A binder for this site on acylphosphatase from Helcococcus faces a mixed chemical problem. The target presents aromatic rings, which favor burial, close to charged groups, which need water or a polar partner. The binder, a helical miniprotein of 66 residues, has to accommodate both on one surface. All structures and binding effects described here are computed predictions, not experimental observations.

Target sequence: MSFWDLFKNKKAEEIPVFADSPLKAYECIFEGRVQGVGFRYTVFDYANKLNLQGWVKNLDNGNVEAVIQGPDEKVDHLIKMMDQYSFAKIEKLNKKEIAINEEFEGFEIR

Starting binder sequence: SELEEEFAEILKTNPELAVLFRVIVEAIQNGNTEQVEKLLKQLIDDEYPPKVVDVFKEMVKELMAQ

Each variant is compared with the template, the best design up to that point. Substitutions always refer to the binder.

## Variant 1: two glutamates

Glu16Leu and Glu26Leu remove acids from helix 2. Glu16 rests against target Val37 and Gly38, while Glu26 lies near the like charges of target Glu13 and Asp45. Predicted affinity decreases sharply, and no reliable complex emerges. Any relief of repulsion is apparently outweighed, perhaps because leucine suits these polar surroundings poorly.

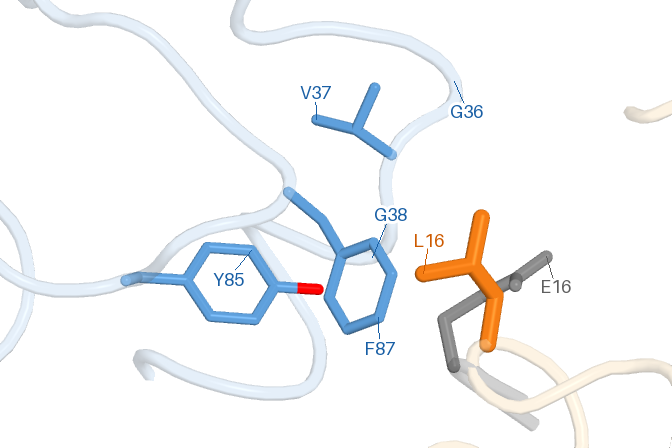
Glu16Leu near target Val37 and Gly38, with the old side chain gray, the new one orange and target residues blue. Each close-up shows one of several predicted models, with close polar atoms joined by dashes; the text follows the consensus of the predictions, so the two can differ.

## Variant 2: salt bridges and packing

Phe7Tyr, Arg22Glu, Asp46Ser and Leu63Met come together. Binder Phe7 touches target Phe3 and Phe7, and Leu63 touches target Trp4. Arg22 pairs with target Asp45 near Lys49; Asp46 pairs with target Arg40 and hydrogen-bonds to Tyr41. Predicted binding is far weaker, with no dependable pose. Removing both salt-bridge partners, and placing an acid near Asp45, is a plausible cause.

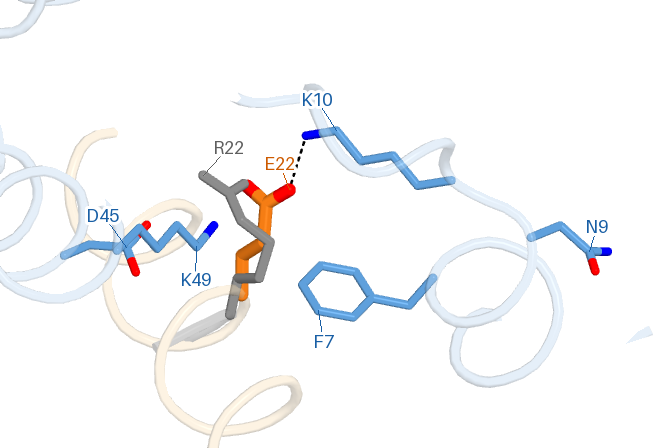
Arg22Glu with target Phe7, Asp45 and Lys49.

## Variant 3: center and margins

The substitutions are Val23Met, Gln29Arg, Tyr48Trp and Glu62Lys. Val23 packs against target Phe44 and Asp45; the others only graze the target, at Lys8 and Asn9, Tyr41, and Trp4 respectively. The set is predicted to be neutral. Met23 adds contact with target Tyr41, Trp48 hydrogen-bonds to it, and Arg29 bonds to the target Phe7 backbone. Losses elsewhere, including binder Gln42's hydrogen bond to target Arg40, may offset these gains.

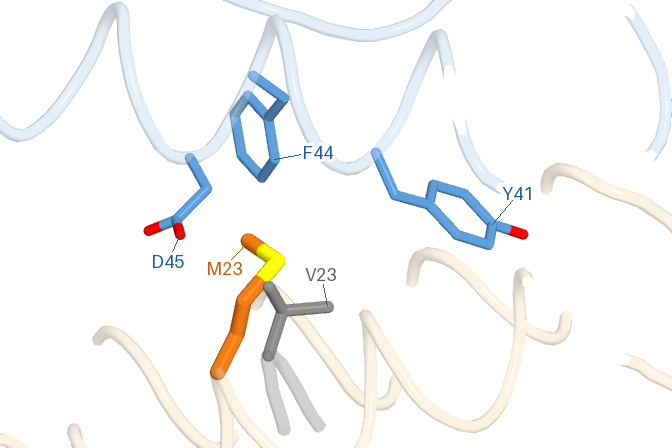
Val23Met with target Tyr41, Phe44 and Asp45.

## Variant 4: two phenylalanines

Val19Phe changes a residue resting on target Tyr41, and Met59Phe one against target Phe3 and Trp4. The pair is predicted to diminish binding. Phe19 meets target Phe87 instead of Tyr41, while Phe59 retains only Phe3. The rigid rings may be too bulky to fit where their predecessors sit.

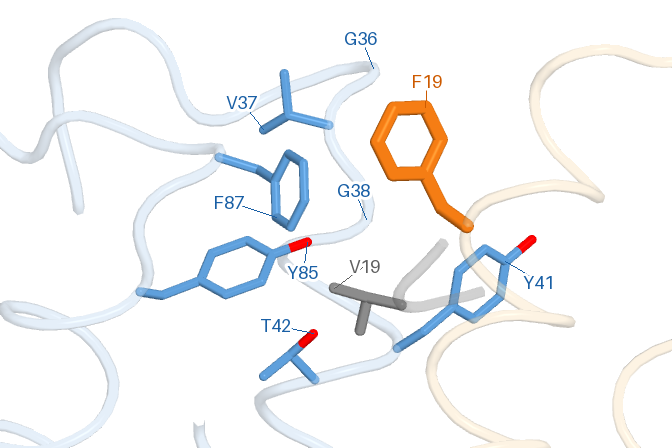
Val19Phe with target Gly38, Tyr41 and Phe87.

## Variant 5: two leucines

Leu20Lys and Leu39Ile alter the residues covering target Tyr41 and Phe44, respectively. Predicted affinity decreases steeply, leaving the binding geometry uncertain. The cost of burying a lysine charge is the likelier explanation, though isoleucine's different branching could contribute.

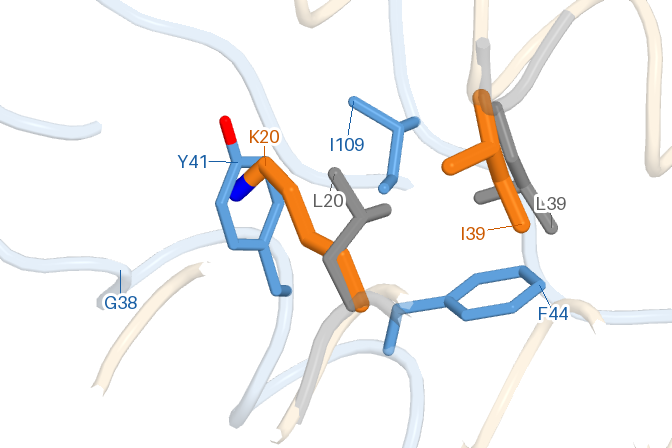
Leu39Ile and Leu20Lys, laid onto the earlier design's pose, with target Tyr41 and Phe44.

## Variant 6: positions 20 and 29

Leu20Ile changes the same contact with target Tyr41, and Gln29Ala shortens a residue that brushes target Lys8 and Asn9. Predicted binding is essentially unchanged. Ile20 stays on Tyr41, and Ala29 makes no lasting contact. Position 20 seems to tolerate a new shape when size and nonpolar character are preserved.

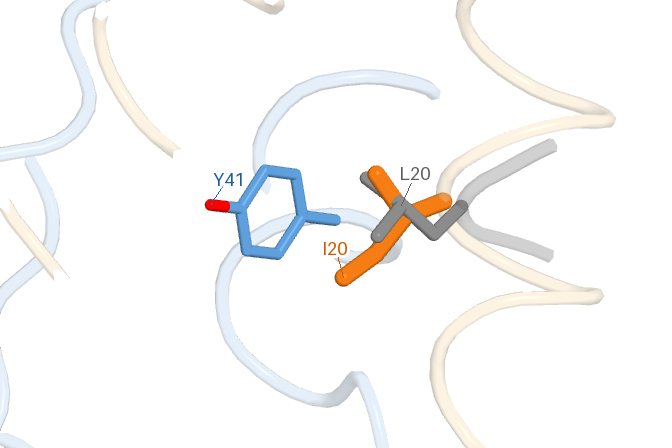
Leu20Ile beside target Tyr41.

## Variant 7: positions 27 and 59

Ala27Lys lengthens a helix 2 residue with no stable target contact, and Met59Ala shortens the helix 4 residue against target Phe3 and Trp4. Predicted affinity increases greatly, and this variant becomes the template.

Lys27 lies against target Asp45 and forms a salt bridge with it. Ala59 still touches target Trp4, which loses binder Leu63 but gains Leu3, Glu4 and Phe7. The smaller side chain may let the indole settle against helix 1. Either the charge pair or this repacking could account for the gain.

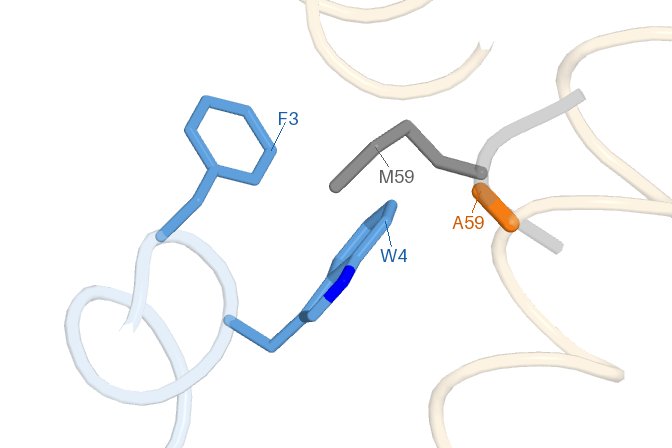
Met59Ala with target Phe3 and Trp4.

## Variant 8: positions 20 and 63

Leu20Val trims the contact with target Tyr41, while Leu63Tyr enlarges a residue now lying against target Lys8. Predicted binding is weaker. Both new residues keep those partners, but binder Val19 leaves target Gly38 and binder Lys38 loses packing with target Glu108. Valine may cover the ring less fully, or tyrosine may shift the binder.

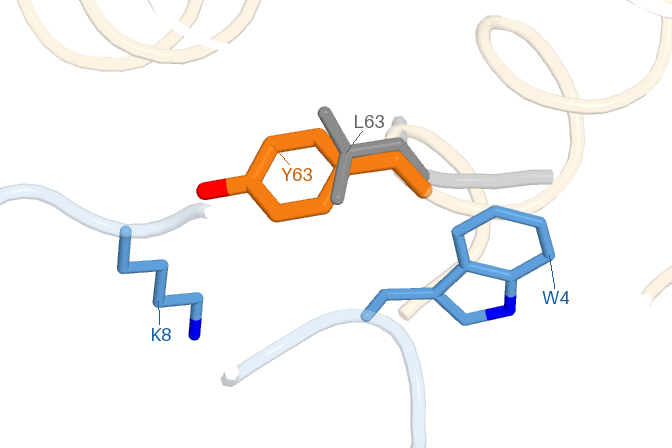
Leu63Tyr with target Trp4 and Lys8.

## Variant 9: two valines

Val19Leu and Val23Leu enlarge residues that sit against target Gly38 and Asp45, respectively, in this template. The combination is predicted to be strongly deleterious. Leu19 moves to target Tyr85, Leu23 adds Tyr41, and binder Lys27 loses its packing against Asp45. Since methionine at 23 was tolerated earlier, crowding at 19 is the more likely cause: a residue facing glycine is close to the target backbone.

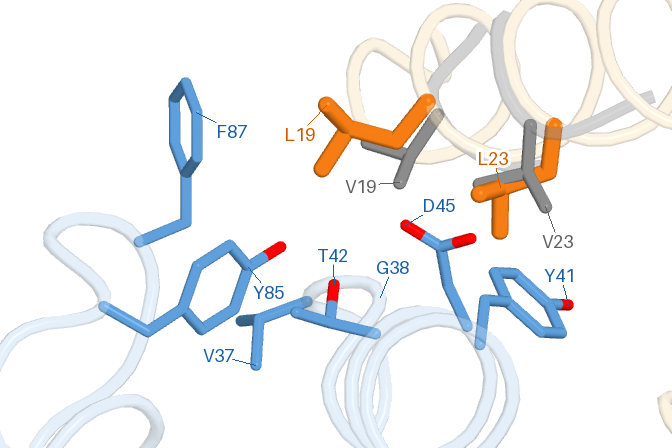
Val19Leu and Val23Leu with target Gly38, Tyr41, Asp45 and Tyr85.

## Variant 10: the periphery

Gln29Lys alters a residue that skims target Lys8, and Val55Thr one with no persistent target contact. Together they are predicted to boost binding, and both enter the template. Lys29 and Thr55 remain just as peripheral, so their own contacts do not explain the result. Elsewhere, binder Glu4 gains a hydrogen bond to target Trp4, Leu63 returns to that ring, and Lys27 reaches target Phe44.

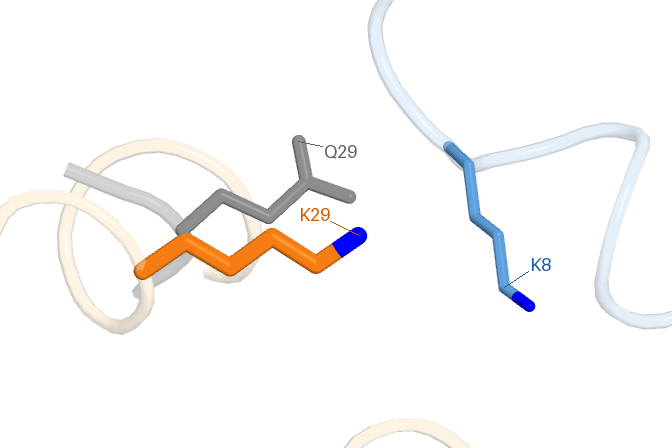
Gln29Lys near target Lys8.

## Variant 11: positions 11 and 17

Leu11Phe replaces a contact with target Phe7, and Leu17Ala shortens a residue at the fringe of target Tyr41. Predicted affinity decreases. Phe11 reaches both Phe3 and Phe7 of the target, but binder Phe7 and Ala8 lose contacts with that pair, and Ala17 has no steady partner. The added ring may displace its neighbors, or alanine may weaken the binder's own packing.

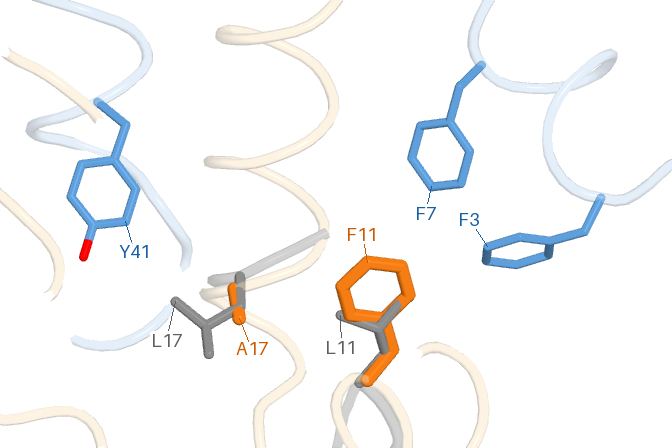
Leu11Phe and Leu17Ala with target Phe3, Phe7 and Tyr41.

## Variant 12: helices 1 and 2

Ala8Tyr, Leu17Gln, Val19Asp and Leu20Val are combined. Ala8 touches target Phe3 and Val19 touches Gly38; Leu20 covers target Tyr41, which Leu17 grazes. Predicted binding is much weaker. Tyr8 and Gln17 find no stable partners, Val20 stays on Tyr41, and Asp19 only brushes target Lys10, Tyr85 and Phe87. An acid at the formerly nonpolar position 19 may be costly to desolvate, though it is not tested alone.

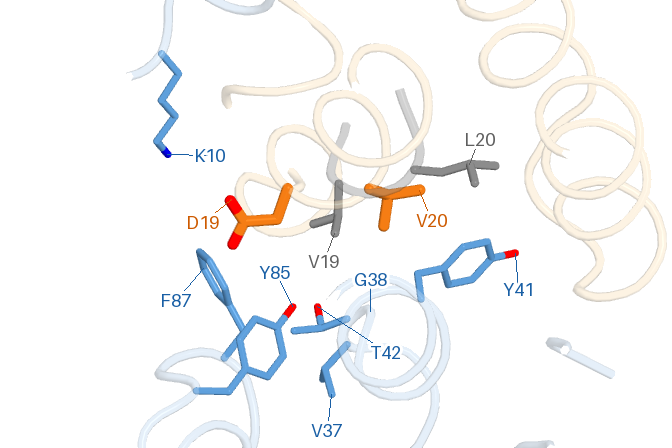
Val19Asp and Leu20Val with target Gly38, Tyr41, Tyr85 and Phe87.

## Variant 13: positions 4 and 62

Glu4Thr and Glu62Ala change residues flanking target Trp4. Both pack against it, and Glu4 also hydrogen-bonds to it and touches target Phe3. The pair is predicted to be deleterious. Thr4 keeps only Phe3, Ala62 disengages, and binder Gln66 also leaves Trp4. Shortening both side chains plausibly leaves the indole too exposed.

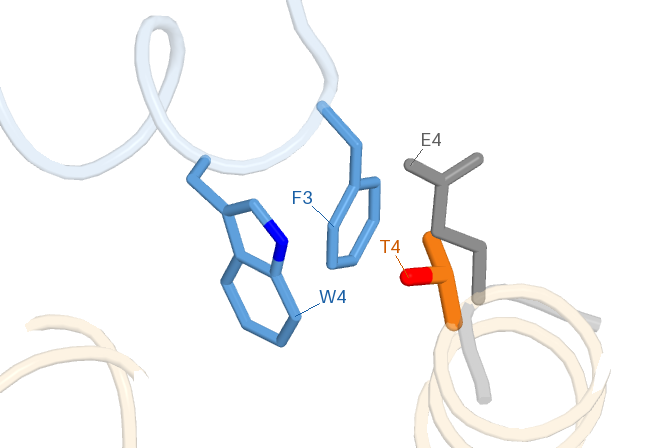
Glu4Thr with target Phe3 and Trp4.

## Variant 14: positions 8 and 27

Ala8Leu enlarges a contact with target Phe3. Lys27Ser replaces the residue that lies along target Phe44 and pairs with Asp45. Predicted affinity decreases substantially. Ser27 reaches neither partner, and although Leu8 stays on Phe3, binder Glu4 separates from target Trp4. The result supports a role for lysine's long chain and terminal charge, but crowding by Leu8 may also matter.

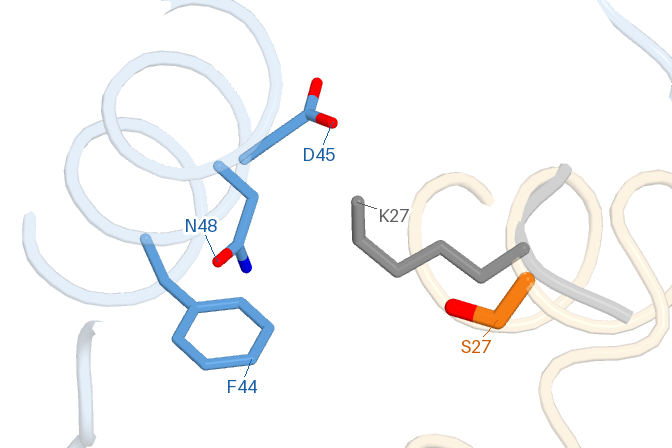
Lys27Ser with target Phe44, Asp45 and Asn48.

## Variant 15: three helices

This variant carries Glu4Gln, Arg22Gln, Val23Ile and Leu63Val. Glu4 contacts target Phe3 and Trp4, Arg22 now rests on target Phe7, Val23 meets target Asp45, and Leu63 touches target Trp4 and Lys8. Predicted binding is stronger, and all four substitutions join the template.

Ile23 adds target Tyr41, while Gln22 and Val63 keep their predecessors' partners. Gln4 retains only Phe3, so the hydrogen bond to Trp4 appears dispensable. Fuller coverage of Tyr41 may help, although methionine and leucine also reached it in variants that brought no gain.

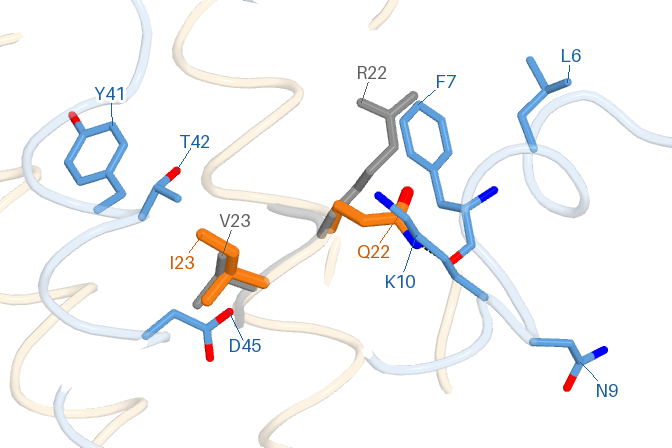
Arg22Gln and Val23Ile with target Phe7, Tyr41 and Asp45.

## Variant 16: the start of helix 2

Pro15Ile changes a residue with no steady contact in this template, and Leu17Ile one that grazes target Tyr41. Predicted affinity stays about level. Ile15 packs against target Val37 and Phe87, while Ile17 makes no lasting contact. Binder Glu16 gives up Val37 for Gly38, and Lys27 leaves target Phe44, suggesting an exchange of contacts with little net benefit.

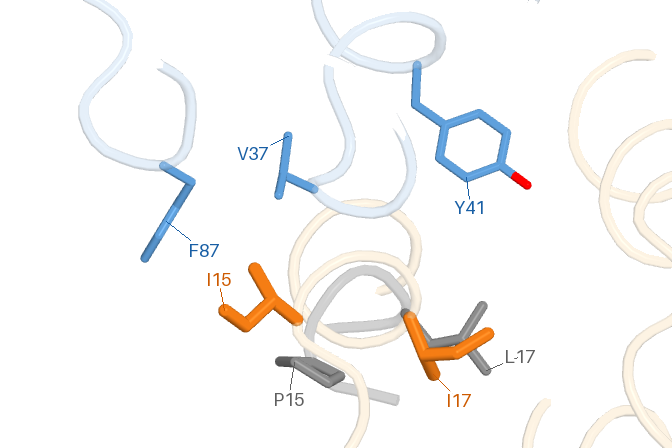
Pro15Ile and Leu17Ile with target Val37, Tyr41 and Phe87.

## Variant 17: positions 20 and 59

Leu20Lys and Ala59Gln place polar side chains where the template meets target Tyr41 and Trp4, respectively. They are predicted to diminish binding severely, and no credible pose is found. Lys20 has now accompanied two such losses, consistent with a penalty for buried charge. Gln59 may also crowd the indole.

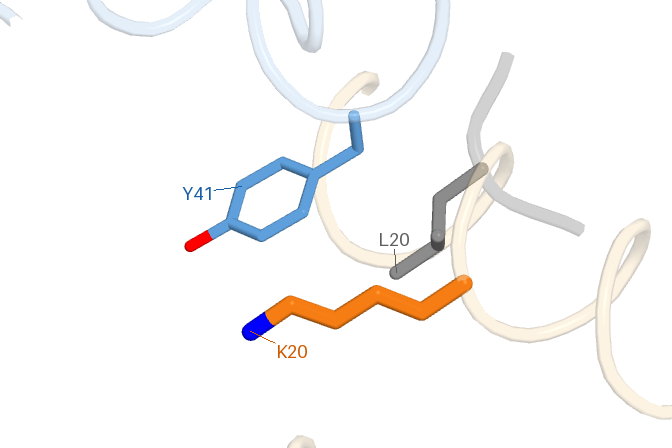
Leu20Lys beside target Tyr41.

## Variant 18: four nonpolar positions

The substitutions are Val19Thr, Phe21His, Val25Ala and Leu39Phe. Val19 faces target Gly38, Phe21 packs against target Trp4 and Phe7, Val25 skims that same Phe7, and Leu39 covers target Phe44. Predicted binding is far weaker, and the complex is poorly defined. Added polarity at 19 and 21 probably disrupts nonpolar packing, though the size changes at 25 and 39 could share responsibility.

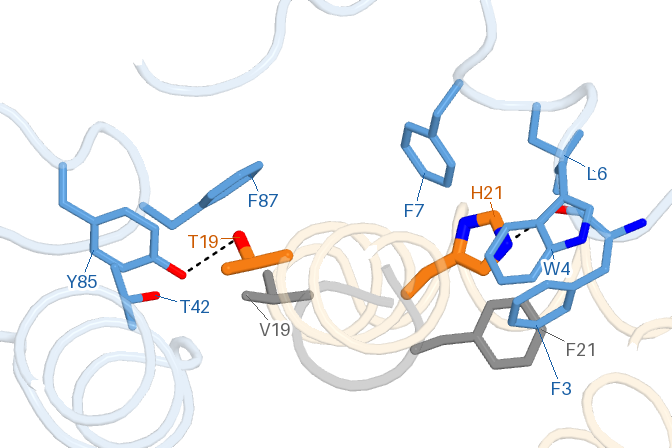
Val19Thr and Phe21His with target Trp4, Phe7, Tyr85 and Phe87.

## What the site asks of a binder

Variant 15 is the best design overall, with a confidently modelled interface and much stronger predicted binding than the start. It carries Glu4Gln, Arg22Gln, Val23Ile, Ala27Lys, Gln29Lys, Val55Thr, Met59Ala and Leu63Val.

Final binder sequence: SELQEEFAEILKTNPELAVLFQIIVEKIKNGNTEQVEKLLKQLIDDEYPPKVVDTFKEAVKEVMAQ

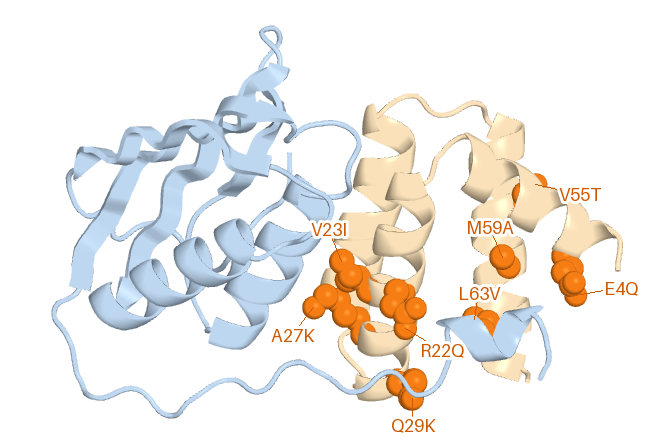
The final complex, with the target pale blue, the binder pale orange and side chains that differ from the start as orange spheres.

The predictions favor nonpolar cover for two aromatic patches. Target Phe3, Trp4 and Phe7 are held by binder Leu3, Phe7, Leu11, Phe21 and Val63, with small alanines at 8 and 59. Target Tyr41 and Phe44 take medium aliphatic side chains: leucine or isoleucine at 20, isoleucine at 23 and leucine at 39. Compact Val19 fits beside target Gly38.

Around these patches, the favored design pairs charges: binder Lys27 with target Asp45, Asp46 with Arg40, Lys38 with Glu108, and Glu26 with Lys49. Binder Gln42 hydrogen-bonds to the target Arg110 backbone.

The predictions disfavor added bulk at 8, 19 and 59, polar groups at 19, 20 and 21, shortening Lys27, and replacing the glutamates at 16 and 26 with leucines. Because every variant combines substitutions, these preferences remain inferences about individual positions.